The target was the transcriptional repressor NrdR from Planctomycetota.

Target sequence: MRCPSCRTDSDKVIDSRTTDGGRAIRRRRMCQECGRRFTTKERIEEELRLSVIKSDGSVVLYRREKVRDGVERACYKLAVTEEQITGVVDRVEEDLFREHDREVRSEEIGRYVARHLRGVNPVAYVRFMSVYRKYSSVEEFVDEIREIRERAVHDSPQQQALFE

Starting nanobody, numbered sequentially along the chain: DVQLVESGGGLVQAGGSLRLSCAASGFTDDPLLMYWGRQAPGKGREWVSGIIWASGATAYAKSVKGRFTISRDNAKNTLYLQMNNLKPEDTALYYCARIGAENILFDYWGQGTQVTVSS

Backbone model:
């Protein structure tokens, strides 16, 4: 580890102990060049290292930016804040971390995004579903819109004009 | 001011073809769904064909399937309906309708364009 005083990367560990309920190791180190003692804390790096299996069978590395881009696109020109967008992405990553170890299908990522996005903005949810899942049925898509309209207060007769 | 303007209607003999256009202007959002409906004299509105704007997925009423083709031009915000092998029973006022991404509670309709098919 580079010494905080002399910047020489030559130290020895003189004490180690487990901390934070076994989730971290605290080490006391001494620089071999200048004798400076310093403390480091080691944790397992909890970054998502997932392979994403796409619908065509191709495999790519999970990227937070890709999920965020999809959420942002679904929210374009809607009353959805940057904080809400970040919140959706964070909750998706929490689901991925909890439920998956090494790989995930892209449709499962889409399910997590859709779940959290619906709670934020129903229109963003429908937009996301229309693009990300690539609806193969106009009838299925119309049924989703009708469900959203029915959950909205039913004070507009135009809700009945979508399909007869 | 938002507007849907249909064009391309007219008088045509049975077996003929027409292409309808619907130009959308003044909308600040993307459409979720656009569709064509028609209303014959003395009858209720009939759904004809629809397209999910983002995916391009289409559906057709049984009465027009195989004869009509819906399409869109995203750059021009324009919906099309190619009508082939027209029949007298296709005579109606044809209108386009739009459900926007920012307000899904309402369909917006155009004024329509008349199609008349003579035998």
């Amino acid at each position: 580890m580079r010494c905080p005083s002399c910047r020489t990367d030559s130290d020895k560990v003189i004490d180690s102990r487990t901390t934070d309920g076994g989730r971290a190791i605290r080490r006391r180190r001494m620089c071999q060049e200048c004798g400076r003692r310093f403390t480091t804390k080691e944790r397992i790096e909890e970054e998502l290292r997932l392979s994403v299996i796409k619908s065509d069978g191709s495999v790519v590395l999970y990227r937070r930016e890709k999920v965020r881009d999809g959420v942002e696109r679904a929210c374009y020109k809607l009353a959805v804040t940057e904080e809400q967008i970040t919140g959706v992405v964070d909750r998706v990553e929490e689901d991925l971390f909890r439920e998956h170890d090494r790989e995930v299908r892209s449709e499962e990522i889409g399910r997590y995004v859709a779940r959290h996005l619906r709670g934020v903005n129903p229109v963003a949810y429908v937009r996301f579903m229309s693009v990300y899942r690539k609806y193969s049925s106009v009838e299925e898509f119309v049924d989703e819109i009708r469900e959203i309209r029915e959950r909205a207060v039913h004070d507009s007769p135009q809700q009945q004009a979508l399909f007869e | 001011d938002v507007q849907l303007v249909e064009s391309g209607g007219g008088l045509v003999q049975a077996g003929g073809s027409l292409r309808l256009s619907c130009a959308a202007s003044g909308f600040t959002d993307d459409p979720l769904l656009m569709y064509w409906g028609r209303q014959a004299p003395g009858k209720g509105r009939e759904w004809v064909s629809g397209i999910i704007w983002a995916s391009g997925a289409t559906a057709y009423a049984k009465s027009v399937k195989g004869r009509f083709t819906i399409s869109r031009d995203n750059a021009k915000n324009t919906l099309y309906l190619q009508m082939n092998n027209l029949k007298p029973e296709d005579t109606a006022l044809y209108y386009c309708a739009r459900i926007g991404a920012e307000n899904i509670l309402f369909d917006y309709w155009g004024q329509g364009t008349q199609v008349t098919v003579s035998s």

All structures and binding outcomes were computational predictions, and none was measured.

The mutation p.Ile104Trp, in CDR3, was predicted to weaken binding relative to the starting design, which remained the reference. Ile104 had rested against target Val123 and Ile148 while its backbone hydrogen-bonded to target Arg149. The mutant could not be placed reliably, so its contacts were unknown. The rigid indole may have been too large for a hydrophobic patch that suited a branched aliphatic side chain.

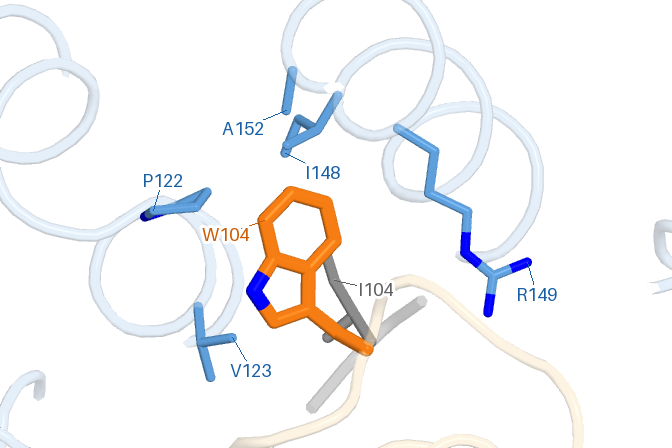
Close-up of p.Ile104Trp, with the old side chain gray, the new one orange, and target Pro122, Val123, Ile148, Arg149 and Ala152 blue. The close-ups each come from a single predicted structure, whose polar contacts are dashed; the discussion ignores those that don't recur across predictions.

With p.Ile99Pro, near the start of CDR3, the modelled interaction got weaker. Ile99 had only grazed target Arg149, and the mutant had no dependable binding geometry. Proline restricts the backbone and lacks an amide hydrogen, so a distorted loop seemed a likelier cause than the loss of that marginal contact.

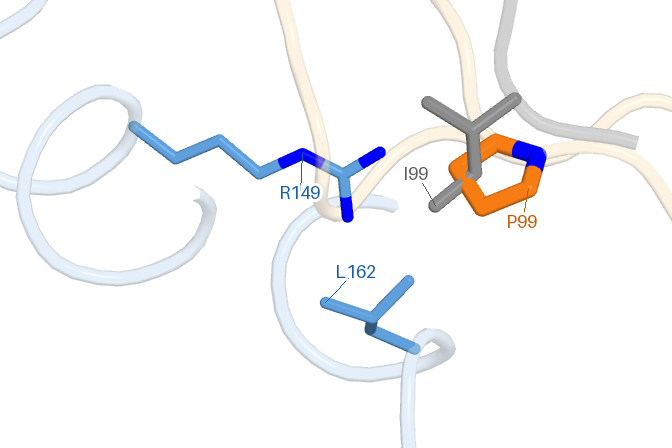
The p.Ile99Pro mutant laid onto the reference pose, with target Arg149 and Leu162.

The CDR3 mutation p.Ala101Tyr left predicted binding about the same and was not kept. Like the alanine, Tyr101 lay against target Arg127. It added hydrogen bonds to the backbone of target Arg73 and, through its own backbone, to Arg127, while binder Trp47 gained contact with target Leu162. The new bonds may only have repaid the cost of stripping water from the polar groups.

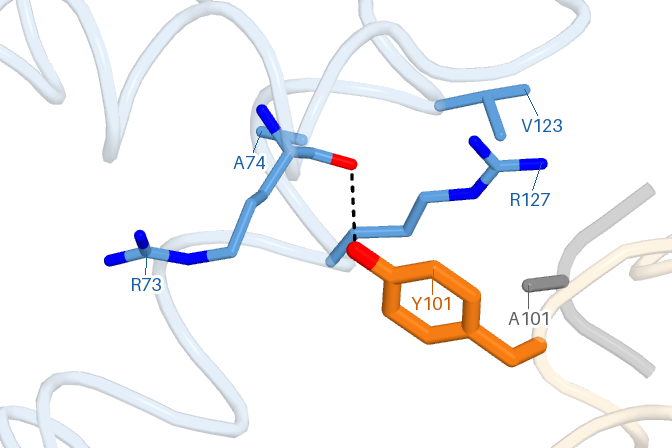
Close-up of p.Ala101Tyr with target Arg73, Ala74, Val123 and Arg127.

The neighbouring mutation p.Gly100Thr was predicted to strengthen binding greatly, and this mutant became the reference. Neither glycine nor threonine held a steady contact with the target. The gains appeared in CDR1, where Thr28 now packed against and hydrogen-bonded to target Lys77, and Asp29 met target Tyr76. Threonine allows fewer backbone conformations than glycine, so it may have acted indirectly, steadying CDR3 and helping the adjacent loop to settle.

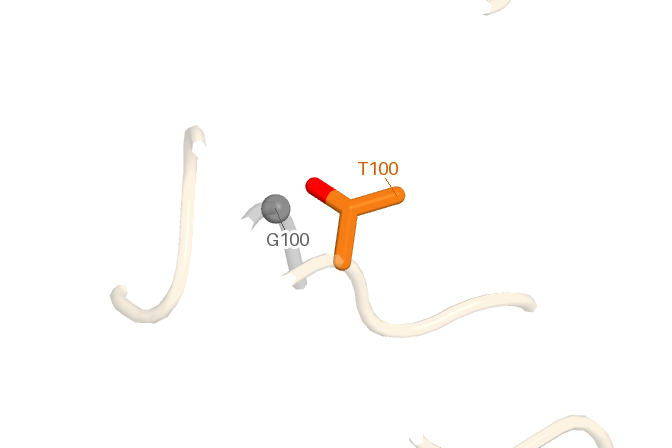
Close-up of p.Gly100Thr, with no target residue near enough to be drawn.

In CDR2, p.Ser55Thr weakened the modelled interaction. Ser55 had contacted target Lys134 and hydrogen-bonded to the backbone of target Tyr135, whereas Thr55 retained only the lysine contact. Both residues carry a hydroxyl, but the extra methyl may have turned it away from its partner.

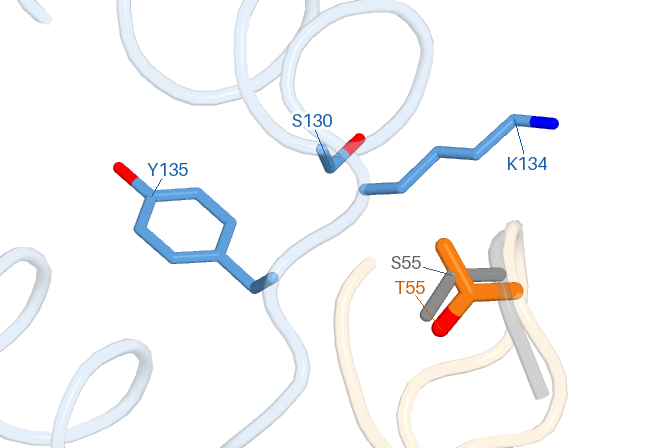
Close-up of p.Ser55Thr with target Ser130, Lys134 and Tyr135.

The CDR1 mutation p.Leu32Ile was predicted to weaken binding severely. In the reference, Leu32 sat against target Arg127 and Phe141, but no trustworthy arrangement emerged for the mutant. Isoleucine matches leucine in size and branches closer to the backbone, which suggested that this site depended on shape as well as hydrophobicity.

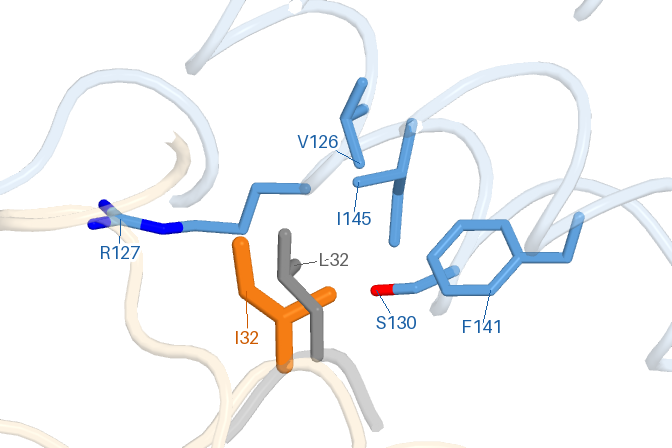
Close-up of p.Leu32Ile with target Val126, Arg127, Ser130, Phe141 and Ile145.

Combining p.Leu32Ile with p.Ala54Phe in CDR2 also made the modelled interaction much weaker than that of the reference. Leu32 had engaged target Arg127 and Phe141, and Ala54 had fitted against target Ser130 and Val131. The placement of the mutant was uncertain. A phenyl ring might have crowded the target helix, but p.Leu32Ile had caused a large loss alone, leaving the effect of Phe54 unresolved.

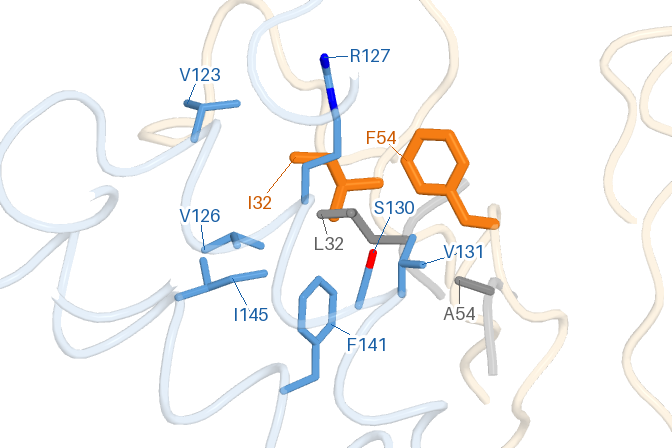
Close-up of p.Leu32Ile and p.Ala54Phe, with target residues including Arg127, Ser130, Val131 and Phe141.

Predicted binding weakened with p.Asp107Ala in CDR3. Asp107 had formed a salt bridge with target Arg149, which the short, uncharged alanine scarcely reached. Binder Leu33 also lost its contact with target Phe141. Removing the charge pair was the simplest explanation.

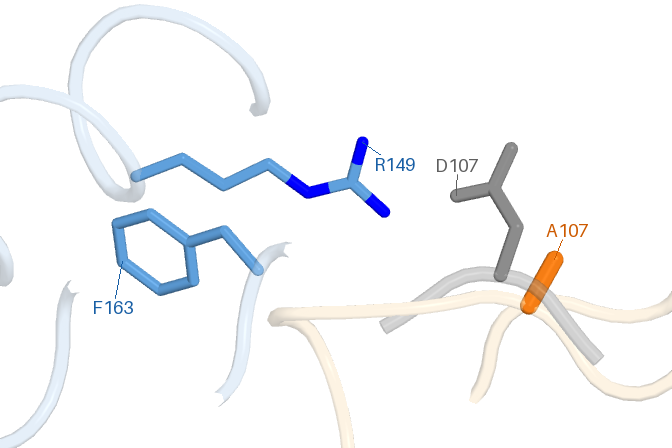
Close-up of p.Asp107Ala with target Arg149 and Phe163.

A mutant carrying p.Ile52Trp in CDR2 and p.Leu105Ala in CDR3 was predicted to bind much more weakly. Ile52 had touched target Tyr135, Val138 and Phe141. Trp52 spread across target Val126, Ser130, Tyr135, Phe141 and Ile145, and hydrogen-bonded to Tyr135. Leu105 had leaned on target Arg149 and Ala152, whereas Ala105 only brushed Arg149, Gln159, Gln160 and Ala161.

The nanobody shifted, bringing its Tyr35 against target Phe163 and its Asp107 against target Leu162, but breaking the CDR1 contacts with target Tyr76 and Lys77. The wider reach of the tryptophan may have come at the expense of the overall fit, although the two mutations could not be judged separately.

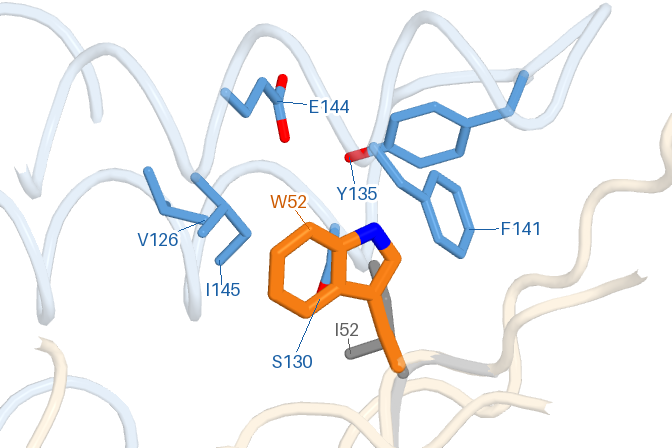
Close-up of p.Ile52Trp, with the old binder laid onto the new pose and target residues including Tyr135, Phe141 and Ile145.

In CDR1, p.Leu33Ile made no appreciable difference to predicted binding, and the reference kept its leucine. Either side chain rested on target Phe141. Unlike position 32, this site apparently tolerated a change in branching.

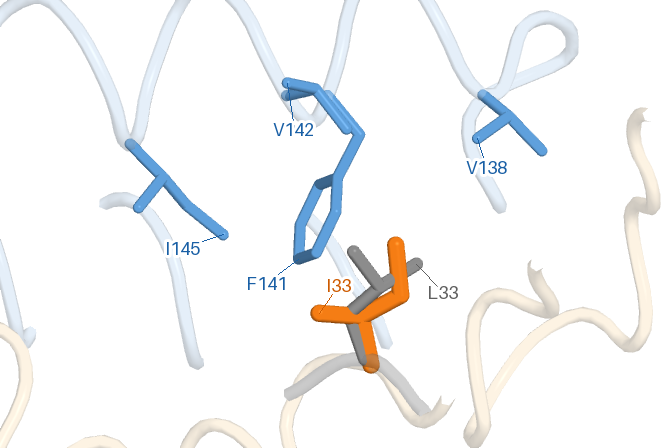
Close-up of p.Leu33Ile with target Val138, Phe141, Val142 and Ile145.

Together, the CDR2 mutations p.Ile52Val and p.Ala57Trp weakened the modelled interaction. The shorter Val52 still met target Val138 and Phe141 but no longer reached Tyr135. Trp57 contacted target Arg133 and Tyr135, where Ala57 had touched target Ser136. Binder Leu33 and Ala54 also lost their respective contacts with target Phe141 and Ser130. Either mutation could have loosened this surrounding packing.

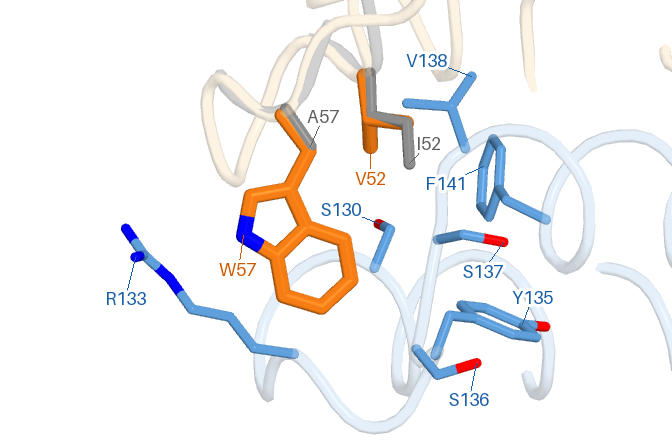
Close-up of p.Ile52Val and p.Ala57Trp, with target residues including Arg133, Tyr135, Ser136, Val138 and Phe141.

Pairing p.Leu33Val in CDR1 with p.Ile52Tyr in CDR2 was predicted to weaken binding sharply. Both original residues had pressed on target Phe141, and Ile52 also on target Tyr135 and Val138. The mutant gave no reliable complex. Shortening one side chain while enlarging the other may have spoiled their joint fit around the phenylalanine, but neither change was tested alone.

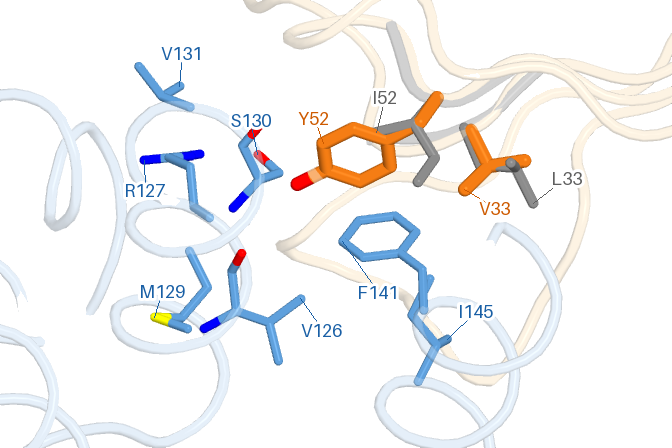
The p.Leu33Val and p.Ile52Tyr mutant laid onto the reference pose, with target residues including Ser130, Phe141 and Ile145.

With p.Ala101Trp in CDR3, the modelled interaction became much weaker. In this reference, Ala101 made only glancing contact with target Leu78, Val123 and Arg127, and the orientation of the mutant could not be established. Bulk alone was an incomplete explanation, since tyrosine had been tolerated here. The broader indole, or the Thr100 that had since been introduced next door, could have made the difference.

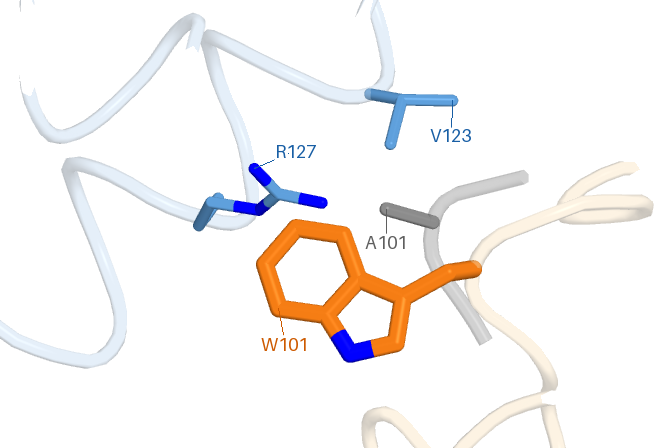
Close-up of p.Ala101Trp with target Val123 and Arg127.

The CDR2 mutation p.Ala54Ser was predicted to weaken binding. The alanine methyl had nestled against target Ser130 and Val131, and serine exchanged that packing for a hydrogen bond to Ser130. A small nonpolar contact was apparently worth more here than a bond that had to compete with water.

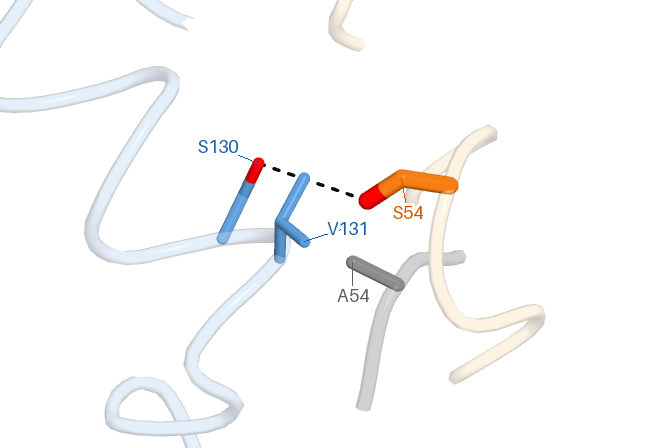
Close-up of p.Ala54Ser with target Ser130 and Val131.

Combining p.Ala57Ile in CDR2 with p.Leu105Gln in CDR3 strengthened the modelled interaction, and both were carried into the new reference. Ile57 kept the contact that alanine had made with target Ser136 and extended it to Ser137. Gln105 stayed against target Arg149 but met target Gln159 instead of Ala152. Binder Ile52 lost contact with target Tyr135. Isoleucine may have covered the target loop better, and glutamine may have suited its polar neighbours, but the gain could not be assigned to either.

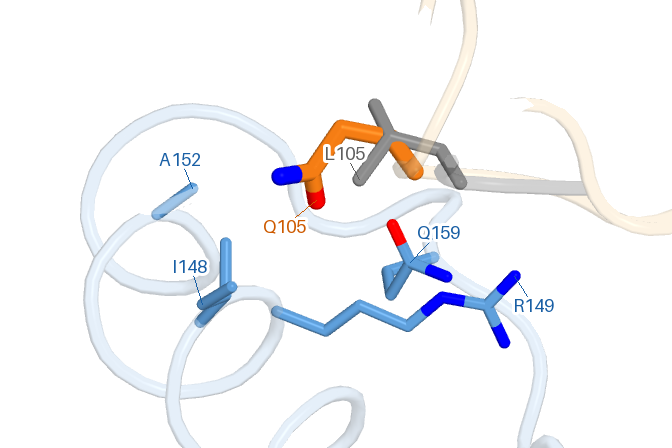
Close-up of p.Leu105Gln with target Ile148, Arg149, Ala152 and Gln159.

Against this reference, p.Tyr35Gln in CDR1 left predicted binding essentially unchanged and was not retained. Tyr35 had no persistent target contact, and Gln35 merely skimmed target Phe163, consistent with a position that contributed little.

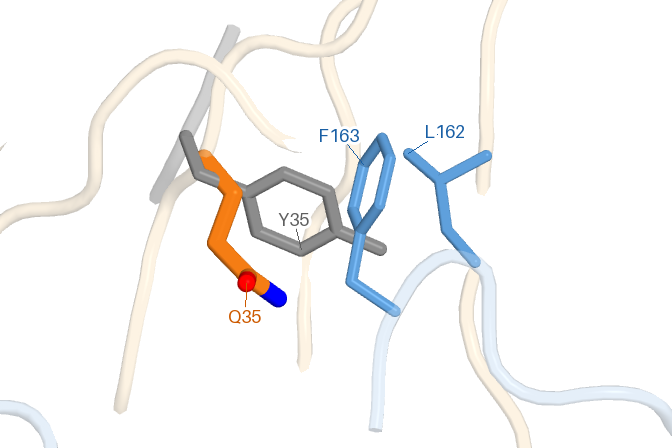
Close-up of p.Tyr35Gln with target Leu162 and Phe163.

The best design overall carried p.Gly100Thr, p.Ala57Ile and p.Leu105Gln. Its interface was modelled with confidence, and it was predicted to bind much more strongly than the starting nanobody.

Final sequence: DVQLVESGGGLVQAGGSLRLSCAASGFTDDPLLMYWGRQAPGKGREWVSGIIWASGITAYAKSVKGRFTISRDNAKNTLYLQMNNLKPEDTALYYCARITAENIQFDYWGQGTQVTVSS

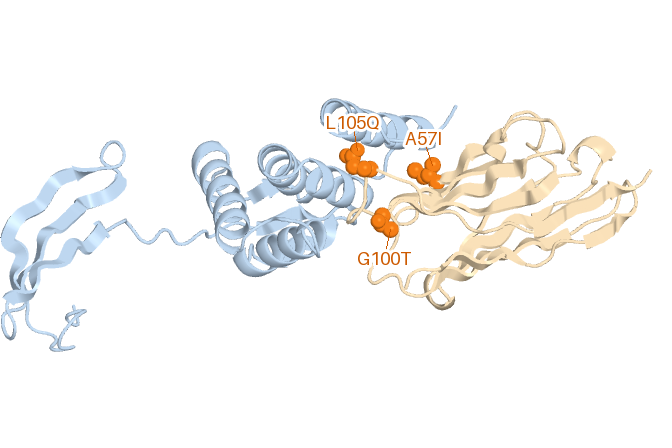
The final complex, with the target pale blue, the binder pale orange and the side chains that differ from the start as orange spheres.

Overall, the predictions favoured aliphatic side chains against the target helices. Binder Leu32, Leu33 and Ile52 gathered around target Phe141, with isoleucine also acceptable at position 33, and binder Ile52 and Ala59 covered target Val138. Binder Ile104 lay against target Val123, Ile145 and Ile148, and the small, nonpolar Ala54 suited target Ser130 and Val131.

Around this packing, the predictions favoured an acidic Asp107 opposite target Arg149, and Ser55 beside the backbone of target Tyr135. Threonine was preferred to glycine at binder position 100, probably for loop shape, and in the final model binder Thr28 hydrogen-bonded to target Lys77 while binder Asp29 touched target Tyr76 and formed a salt bridge with target Arg127. Binder Ile57 and Gln105 were favoured as a pair.

The binder changes that the predictions argued against were isoleucine at 32, serine at 54, threonine at 55, proline at 99, tryptophan at 101 or 104, and alanine at 107. Aromatic residues at 52, 54 and 57 also appeared only in mutants with weaker predicted binding, though always alongside another mutation.